# Side-chain edits in a nanobody against an Smr domain-containing protein

Target, the Smr domain-containing protein: MIKGNTDNSDEYIIIELSDTIDLHCFHPKDIKGILDEFLDNALTKRYKKVEIIHGKGKSVNKSIVHNYLKQDPRIINFFDKPGNWGTTVVILKNGE

Starting nanobody, numbered sequentially rather than by an antibody scheme: QVQLQESGGGLVQPGGSLRLSCAASGSDFSLYNVGWYRQVPGKERELVATITSRGFTVFADSARGRFTISRGNAKNTVYLQMNNLKPEDTAVYYCWSVRTGYNEPATWGQGTQVTVSS

Modelled complex:
Amino acid sequence: MIKGNTDNSDEYIIIELSDTIDLHCFHPKDIKGILDEFLDNALTKRYKKVEIIHGKGKSVNKSIVHNYLKQDPRIINFFDKPGNWGTTVVILKNGE
Amino acid sequence: QVQLQESGGGLVQPGGSLRLSCAASGSDFSLYNVGWYRQVPGKERELVATITSRGFTVFADSARGRFTISRGNAKNTVYLQMNNLKPEDTAVYYCWSVRTGYNEPATWGQGTQVTVSS
Repeated sequence: MIKGNTDNSDEYIIIELSDTIDLHCFHPKDIKGILDEFLDNALTKRYKKVEIIHGKGKSVNKSIVHNYLKQDPRIINFFDKPGNWGTTVVILKNGE
Repeated sequence: QVQLQESGGGLVQPGGSLRLSCAASGSDFSLYNVGWYRQVPGKERELVATITSRGFTVFADSARGRFTISRGNAKNTVYLQMNNLKPEDTAVYYCWSVRTGYNEPATWGQGTQVTVSS
């Protein structure tokens, strides 16, 4: 990696970065606002994918997350993470 | 397994500042989502602020603009800077953490009292 006139740019390696937020400890009434901010930040940072931990099964938090994602124009798709960890994978509409 | 040690609570006058610290041992804290809840006796715990392993931050409306949360990964510590404190901020403040990518219960600290009073 070269540190000439592009030092910080060359060290800013663009890989498929992601983030994970755990919502299972948050009050259900706060989840929509947190999701909105989280997804906005992820789009600003050019993430293509994020993960949301909400708990397994038919938890109240999972329902709120999925209902929110169904209507959010910022995402392409979402699905349960393989392995059934109570986590939803979200594919972001990045670089439109 | 991570263990949490809180510090920085105390008595402060309205308008004052406090900095809470949550130091972790036993694991690399940079892999954890970390945050602060507070509880007034007789009420539910409420979110104050959280920071993900990648630096995304969330603040309660009551804290937005007055509080900041930051991560000192080299010191394995998360900080809550509380400015312009009000009597309504009086509560026990709890640090909590949860490992990124795992569906495990959060780890909680024992709490530190913050009292805002003349």

The structures and binding changes described here were predicted by computation for each variant, not measured.

1. R54Y and W96R together weakened predicted binding relative to the starting design, which remained the baseline. In the nanobody's CDR2, R54 had rested against target D19 and hydrogen-bonded to the backbone of target S18, while W96 in CDR3 had lain against target F26. The variant could not be placed reliably on the target. Losing a positive charge beside an aspartate or adding one beside a phenyl ring could each have been costly.

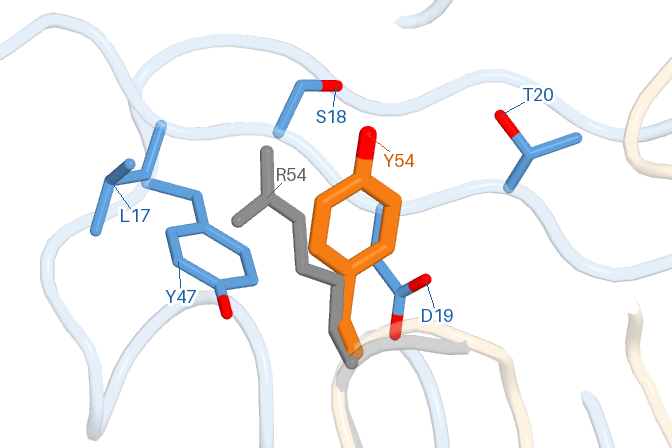
R54Y, with the variant overlaid on the earlier pose, showing the old side chain in gray, the new one in orange, and target L17, S18, D19, T20 and Y47 in blue. Only one of the repeated predictions is pictured each time, with dashes for its possible hydrogen bonds; the description keeps to bonds found in a majority of the models.

2. The calculations indicated that T52F strongly favored complex formation. This CDR2 threonine had hydrogen-bonded to target D19 and touched I21, whereas the phenylalanine reached target I21, L23, F26 and I34. Covering that hydrophobic cluster probably outweighed the lost polar bond. The pose also shifted: nanobody R54 exchanged its bond to target S18 for a salt bridge with D19, nanobody N33 bonded to the backbone of target D22, and the backbone of nanobody R45 bonded to target K29. T52F was carried forward as the new baseline.

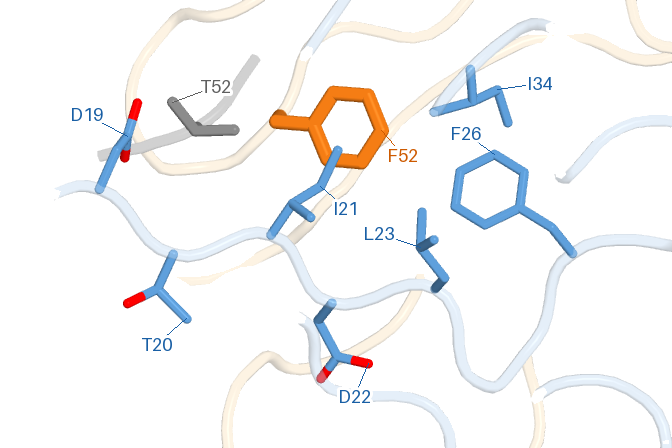
T52F, shown with target D19, I21, L23, F26, I34 and their neighbors.

3. N103G had an unfavorable effect on modelled binding and was not kept. This CDR3 position only grazed target H24, both as asparagine and as glycine, so the contacts did not explain the loss. Glycine may have made the loop more flexible and costlier to order.

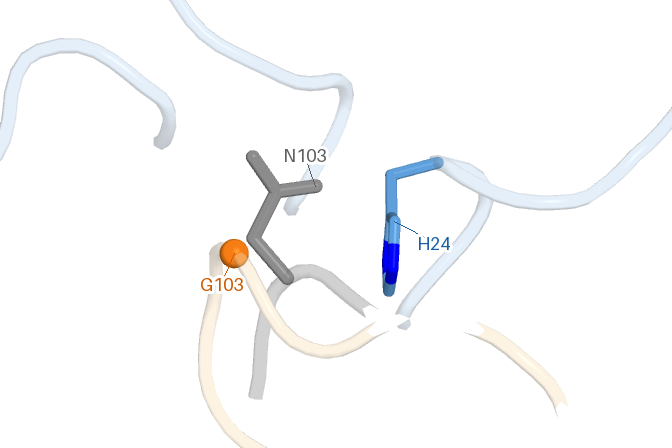
N103G, shown with target H24.

4. In terms of predicted binding, F52T with V58N was a large step backward from the baseline. The first edit removed the CDR2 ring from the target's hydrophobic cluster, and the second put a polar amide where a CDR2 valine had met target I34 and E37. No dependable pose emerged. Undoing T52F could account for much of the drop, leaving the share of V58N unknown.

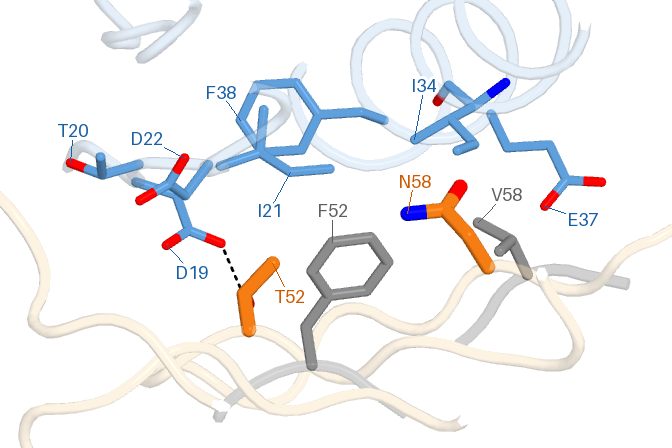
F52T and V58N, with target residues including I21, I34, E37 and F38.

5. The F52I variant was expected to bind far more weakly than the baseline. Isoleucine kept the position hydrophobic, but the complex was too uncertain to show whether it still met target I21, L23, F26 or I34. Hydrophobicity alone was apparently insufficient. Like threonine, isoleucine branches close to the backbone, and it probably lacked the reach and flat face of the ring.

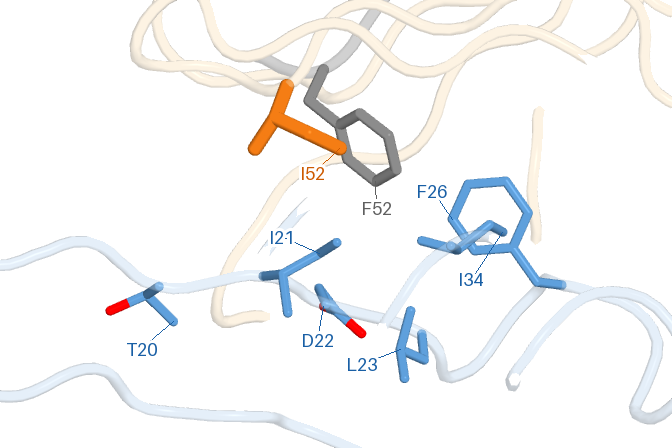
F52I, with target residues including I21, L23, F26 and I34.

6. E104D left predicted binding essentially unchanged, and the baseline kept its glutamate. This CDR3 residue hydrogen-bonded to target H24 through its own backbone, and aspartate did the same, which plausibly explained why a shorter side chain was tolerated. Nanobody L47 lost its contact with target I34 at no evident cost.

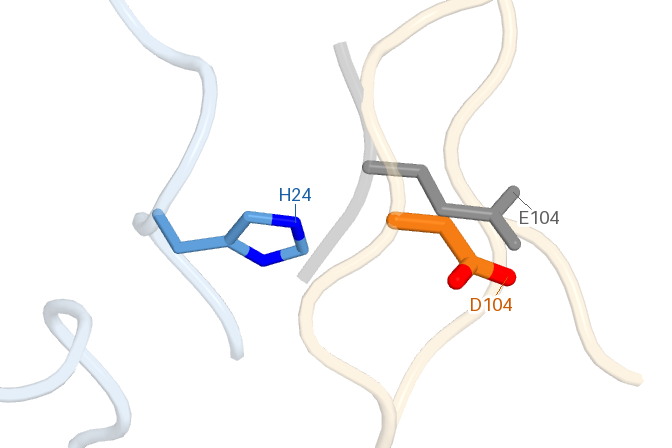
E104D, shown with target H24.

7. According to the calculations, P105I disfavored complex formation. The CDR3 proline had only brushed target C25, and isoleucine found no consistent partner. Nanobody G101 gained a backbone hydrogen bond to target H24, and nanobody Y102 met target K56, but nanobody R45 and A106 lost their respective contacts with target K29 and C25. The proline, which was retained, may have mattered mainly by shaping the loop.

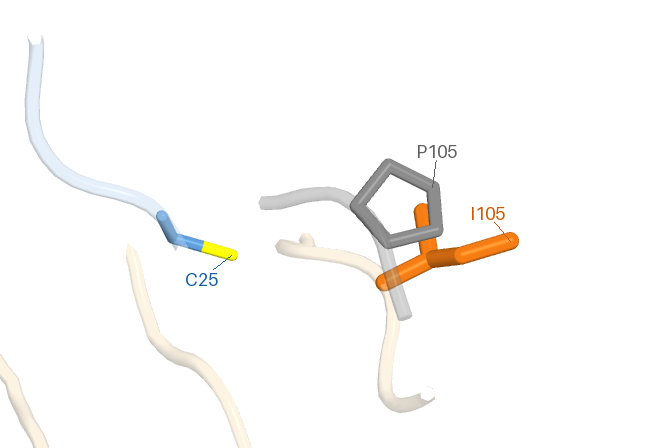
P105I, shown with target C25.

8. The computed effect of N103R on binding was unfavorable. The nanobody's asparagine had made glancing contact with target H24, while arginine settled against nothing on the target. So small a difference offered little explanation, although the longer, charged side chain evidently gained no useful partner. The baseline was unchanged.

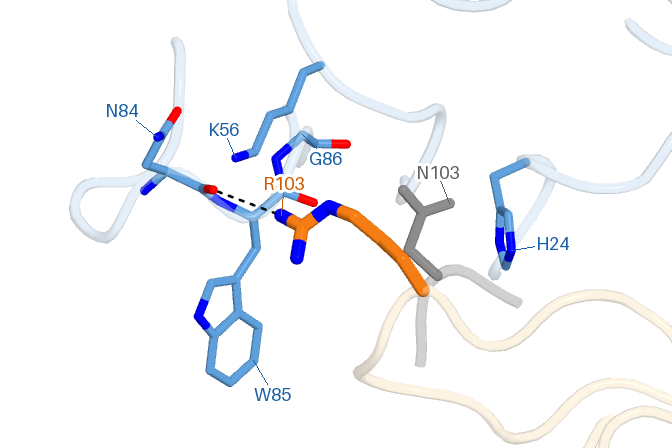
N103R, shown with target H24, K56, N84, W85 and G86.

9. For modelled binding, A106W was a major setback from the baseline. The small methyl group of this CDR3 alanine had sat against target C25, and with tryptophan the nanobody had no trustworthy placement. An indole may simply have been too large for the space between the loop and the target.

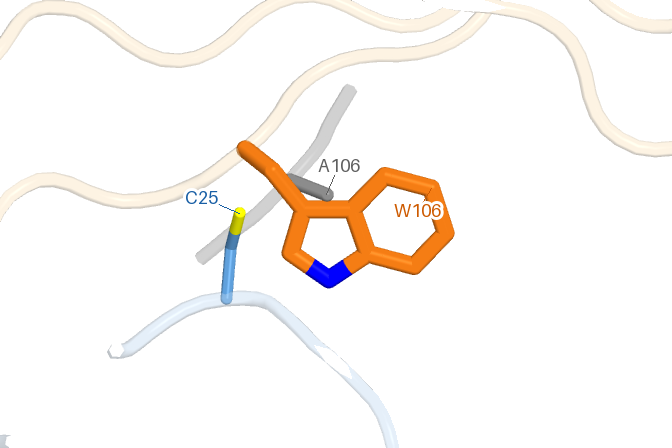
A106W, shown with target C25.

10. The variant carrying W96I and P105L was expected to hold the target much more weakly than the baseline. In CDR3, W96 had offered a broad aromatic surface to target F26, and P105 had lightly touched target C25. The new contacts could not be assigned with confidence. Both replacements were hydrophobic, but one gave up a ring and the other a backbone restraint, and either loss could have been responsible.

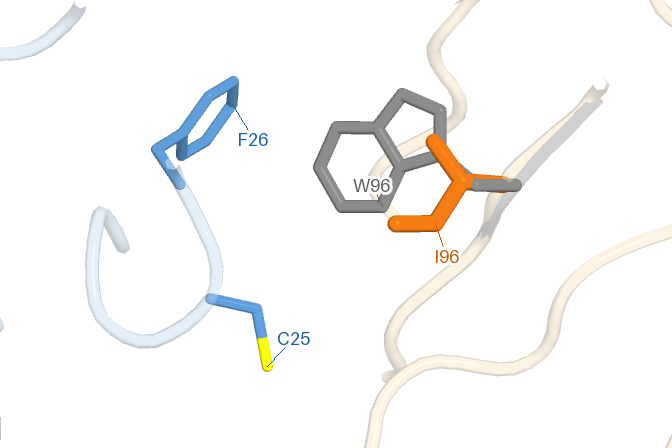
W96I, with the variant overlaid on the earlier pose, beside target C25 and F26.

11. F56H combined with E104Q sharply weakened predicted binding and left the pose unresolved. F56 in CDR2 had nestled against target I21 and the helix residues E37, F38 and N41, a surface that a smaller, more polar histidine might cover poorly. Nanobody E104 had bonded to target H24 through its backbone, which glutamine could in principle also do. That made F56H the likelier culprit, though neither edit was tested alone.

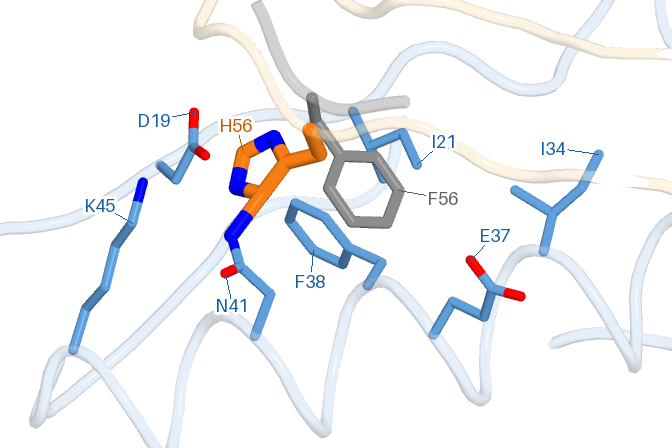
F56H, with target residues including I21, E37, F38 and N41.

12. The modelling indicated that N103S made complex formation less favorable. Serine skimmed target H24 much as asparagine had, but nanobody A106 lost its contact with target C25. With glycine, arginine and serine all falling short, asparagine seemed to contribute something beyond direct contact, perhaps support for the CDR3 conformation.

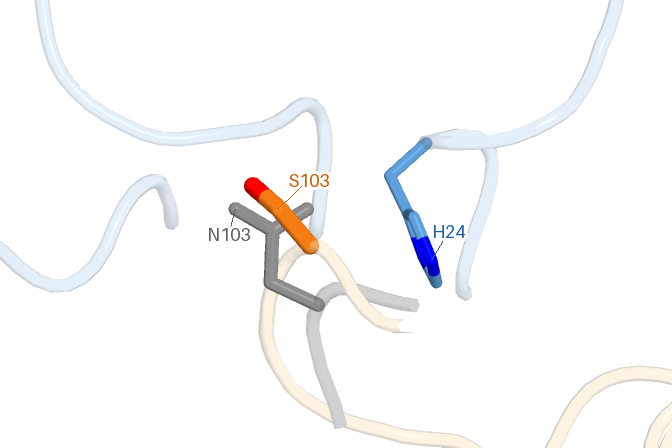
N103S, shown with target H24.

13. The joint effect of T100R and E104T was computed to be strongly unfavorable for binding. In CDR3, T100 had lain at the edge of contact with target D22, and the E104 backbone had bonded to target H24. Arginine might have paired with that aspartate, but there was no credible pose to support this. Its bulk, or a branched threonine at position 104, could have disturbed the loop.

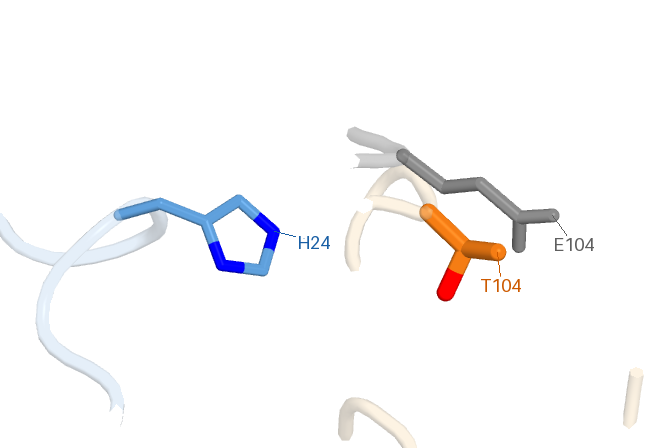
E104T, shown with target H24.

14. In terms of predicted binding, V98R was a step backward from the baseline. The CDR3 valine had touched only target C25, while arginine kept that contact and added a salt bridge to target D22 and a hydrogen bond to H24. Nanobody Y37 also gained contacts with target F26 and D30. However, nanobody N33 and G101 lost their hydrogen bonds to target D22, and F52 drew away from target L23. The new interactions probably did not repay those losses and the cost of stripping water from a charge.

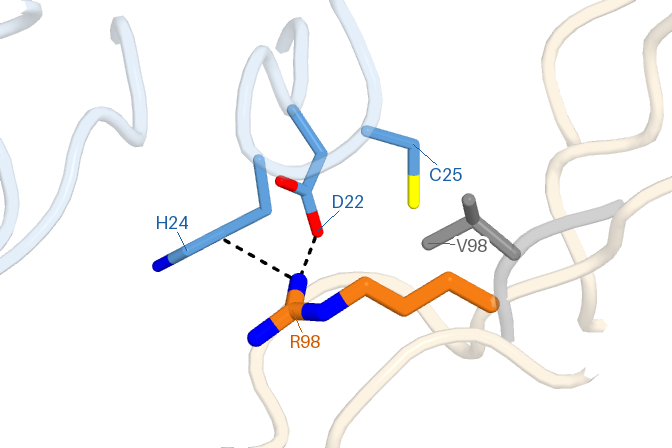
V98R, shown with target D22, H24 and C25.

15. The F52W variant was expected to bind less tightly than the baseline. Tryptophan preserved the packing against target I21, F26 and I34 and added a hydrogen bond to the D22 backbone, but it missed L23. Nanobody N33 and G101 also lost their bonds to target D22. Its penalty was milder than that of isoleucine, suggesting that the site preferred an aromatic ring but accommodated phenyl better than the larger indole.

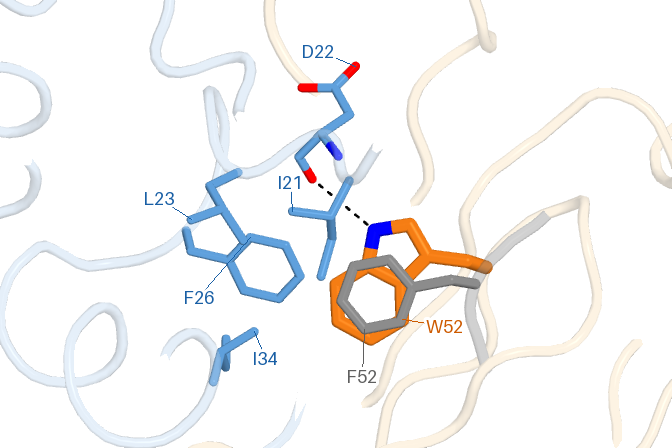
F52W, shown with target I21, D22, L23, F26 and I34.

16. R99T lowered predicted binding relative to the baseline. Both side chains at this CDR3 position made only marginal contact with target D22 and H24, so the contacts gave no clear reason. Arginine might have supplied a longer-range attraction to the aspartate or helped organize the loop.

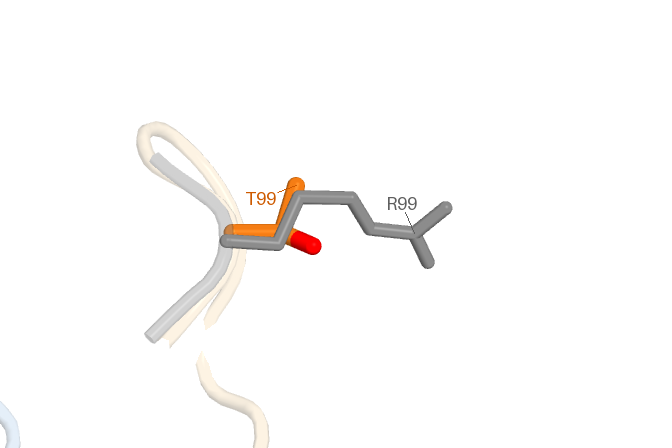
R99T, with no target residue close enough to be drawn.

17. The calculations indicated that F52T with R54N heavily disfavored complex formation. These CDR2 edits removed both the ring that had covered the target's hydrophobic cluster and the charge that had paired with target D19, and no convincing arrangement of the complex remained. Threonine was already the much poorer choice at position 52, so the value of the salt bridge could not be judged separately.

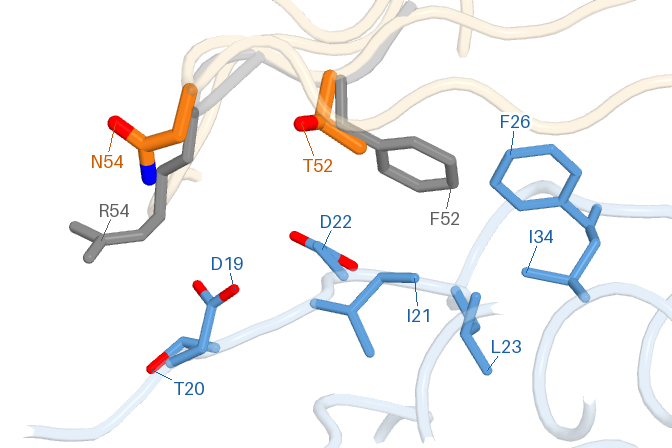
F52T and R54N, with the variant overlaid on the earlier pose, near target residues including D19, I21, L23, F26 and I34.

18. The combined effect of V98F and T100S on predicted binding was strongly favorable, and both edits were kept. Where the CDR3 valine had reached only target C25, phenylalanine spread across D22, H24, C25 and F26. Nanobody S100 packed against target D22, which threonine had merely grazed. Nanobody N33 lost its bond to the target D22 backbone, and F52 lost contact with target L23. Given the result with arginine at position 98, a broad, uncharged ring may have suited this stretch better, with the smaller serine perhaps making room, but neither edit could be credited alone.

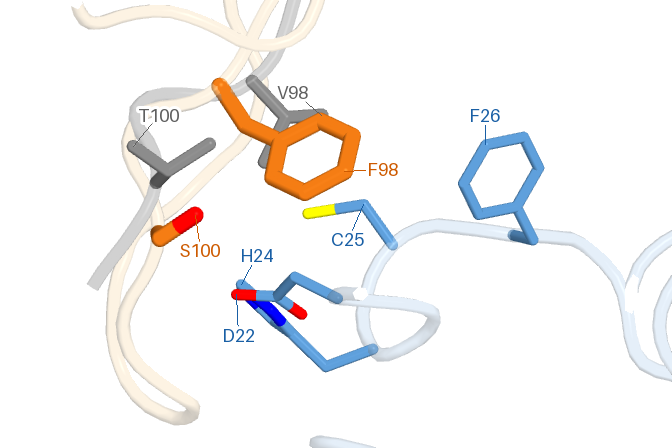
V98F and T100S, shown with target D22, H24, C25 and F26.

The best design overall carried T52F, V98F and T100S. It was predicted to bind far better than the starting nanobody, with moderate confidence in the modelled interface.

Final sequence: QVQLQESGGGLVQPGGSLRLSCAASGSDFSLYNVGWYRQVPGKERELVATIFSRGFTVFADSARGRFTISRGNAKNTVYLQMNNLKPEDTAVYYCWSFRSGYNEPATWGQGTQVTVSS

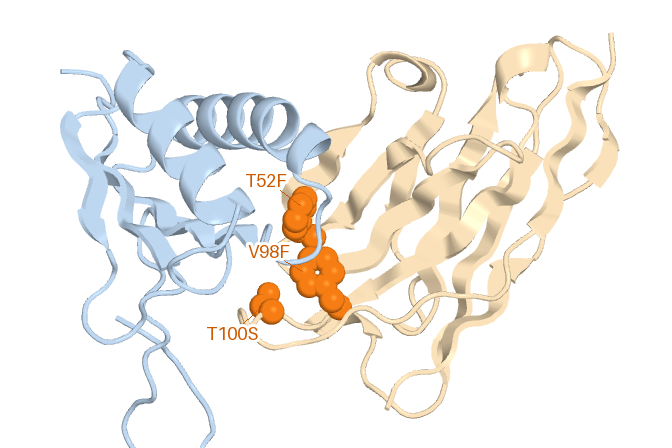
The whole final complex, with the target in pale blue, the nanobody in pale orange, and side chains that differ from the start as orange spheres.

Above all, the predictions favored aromatic coverage of target I21, F26 and their surroundings. Phenylalanine at nanobody position 52 had the clearest support, since threonine and isoleucine did much worse and tryptophan also fell short. Phenylalanine at position 98, accompanied by serine at 100, extended the coverage over target D22, H24 and C25. Nanobody W96, L47 and T50 also surrounded target F26, while nanobody F56 and V58 lay against the target helix around E37, although none of these was edited alone.

Polar contacts bordered this core in the final model. Nanobody R54, R64 and E44 formed salt bridges with target D19, E37 and K29, respectively, and nanobody Y37 hydrogen-bonded to target D30. The nanobody backbone supplied further bonds, from R45 to target K29, G101 to target D22 and E104 to target H24, and either acidic residue served at position 104.

The predictions also favored keeping R99, N103 and P105 in CDR3, despite their scant contact with the target, and keeping a small side chain at position 106. They argued against trading the interface's aromatic rings for branched or polar side chains, and against introducing arginine into CDR3, which fared worse in every variant that tried it, even when it formed a salt bridge.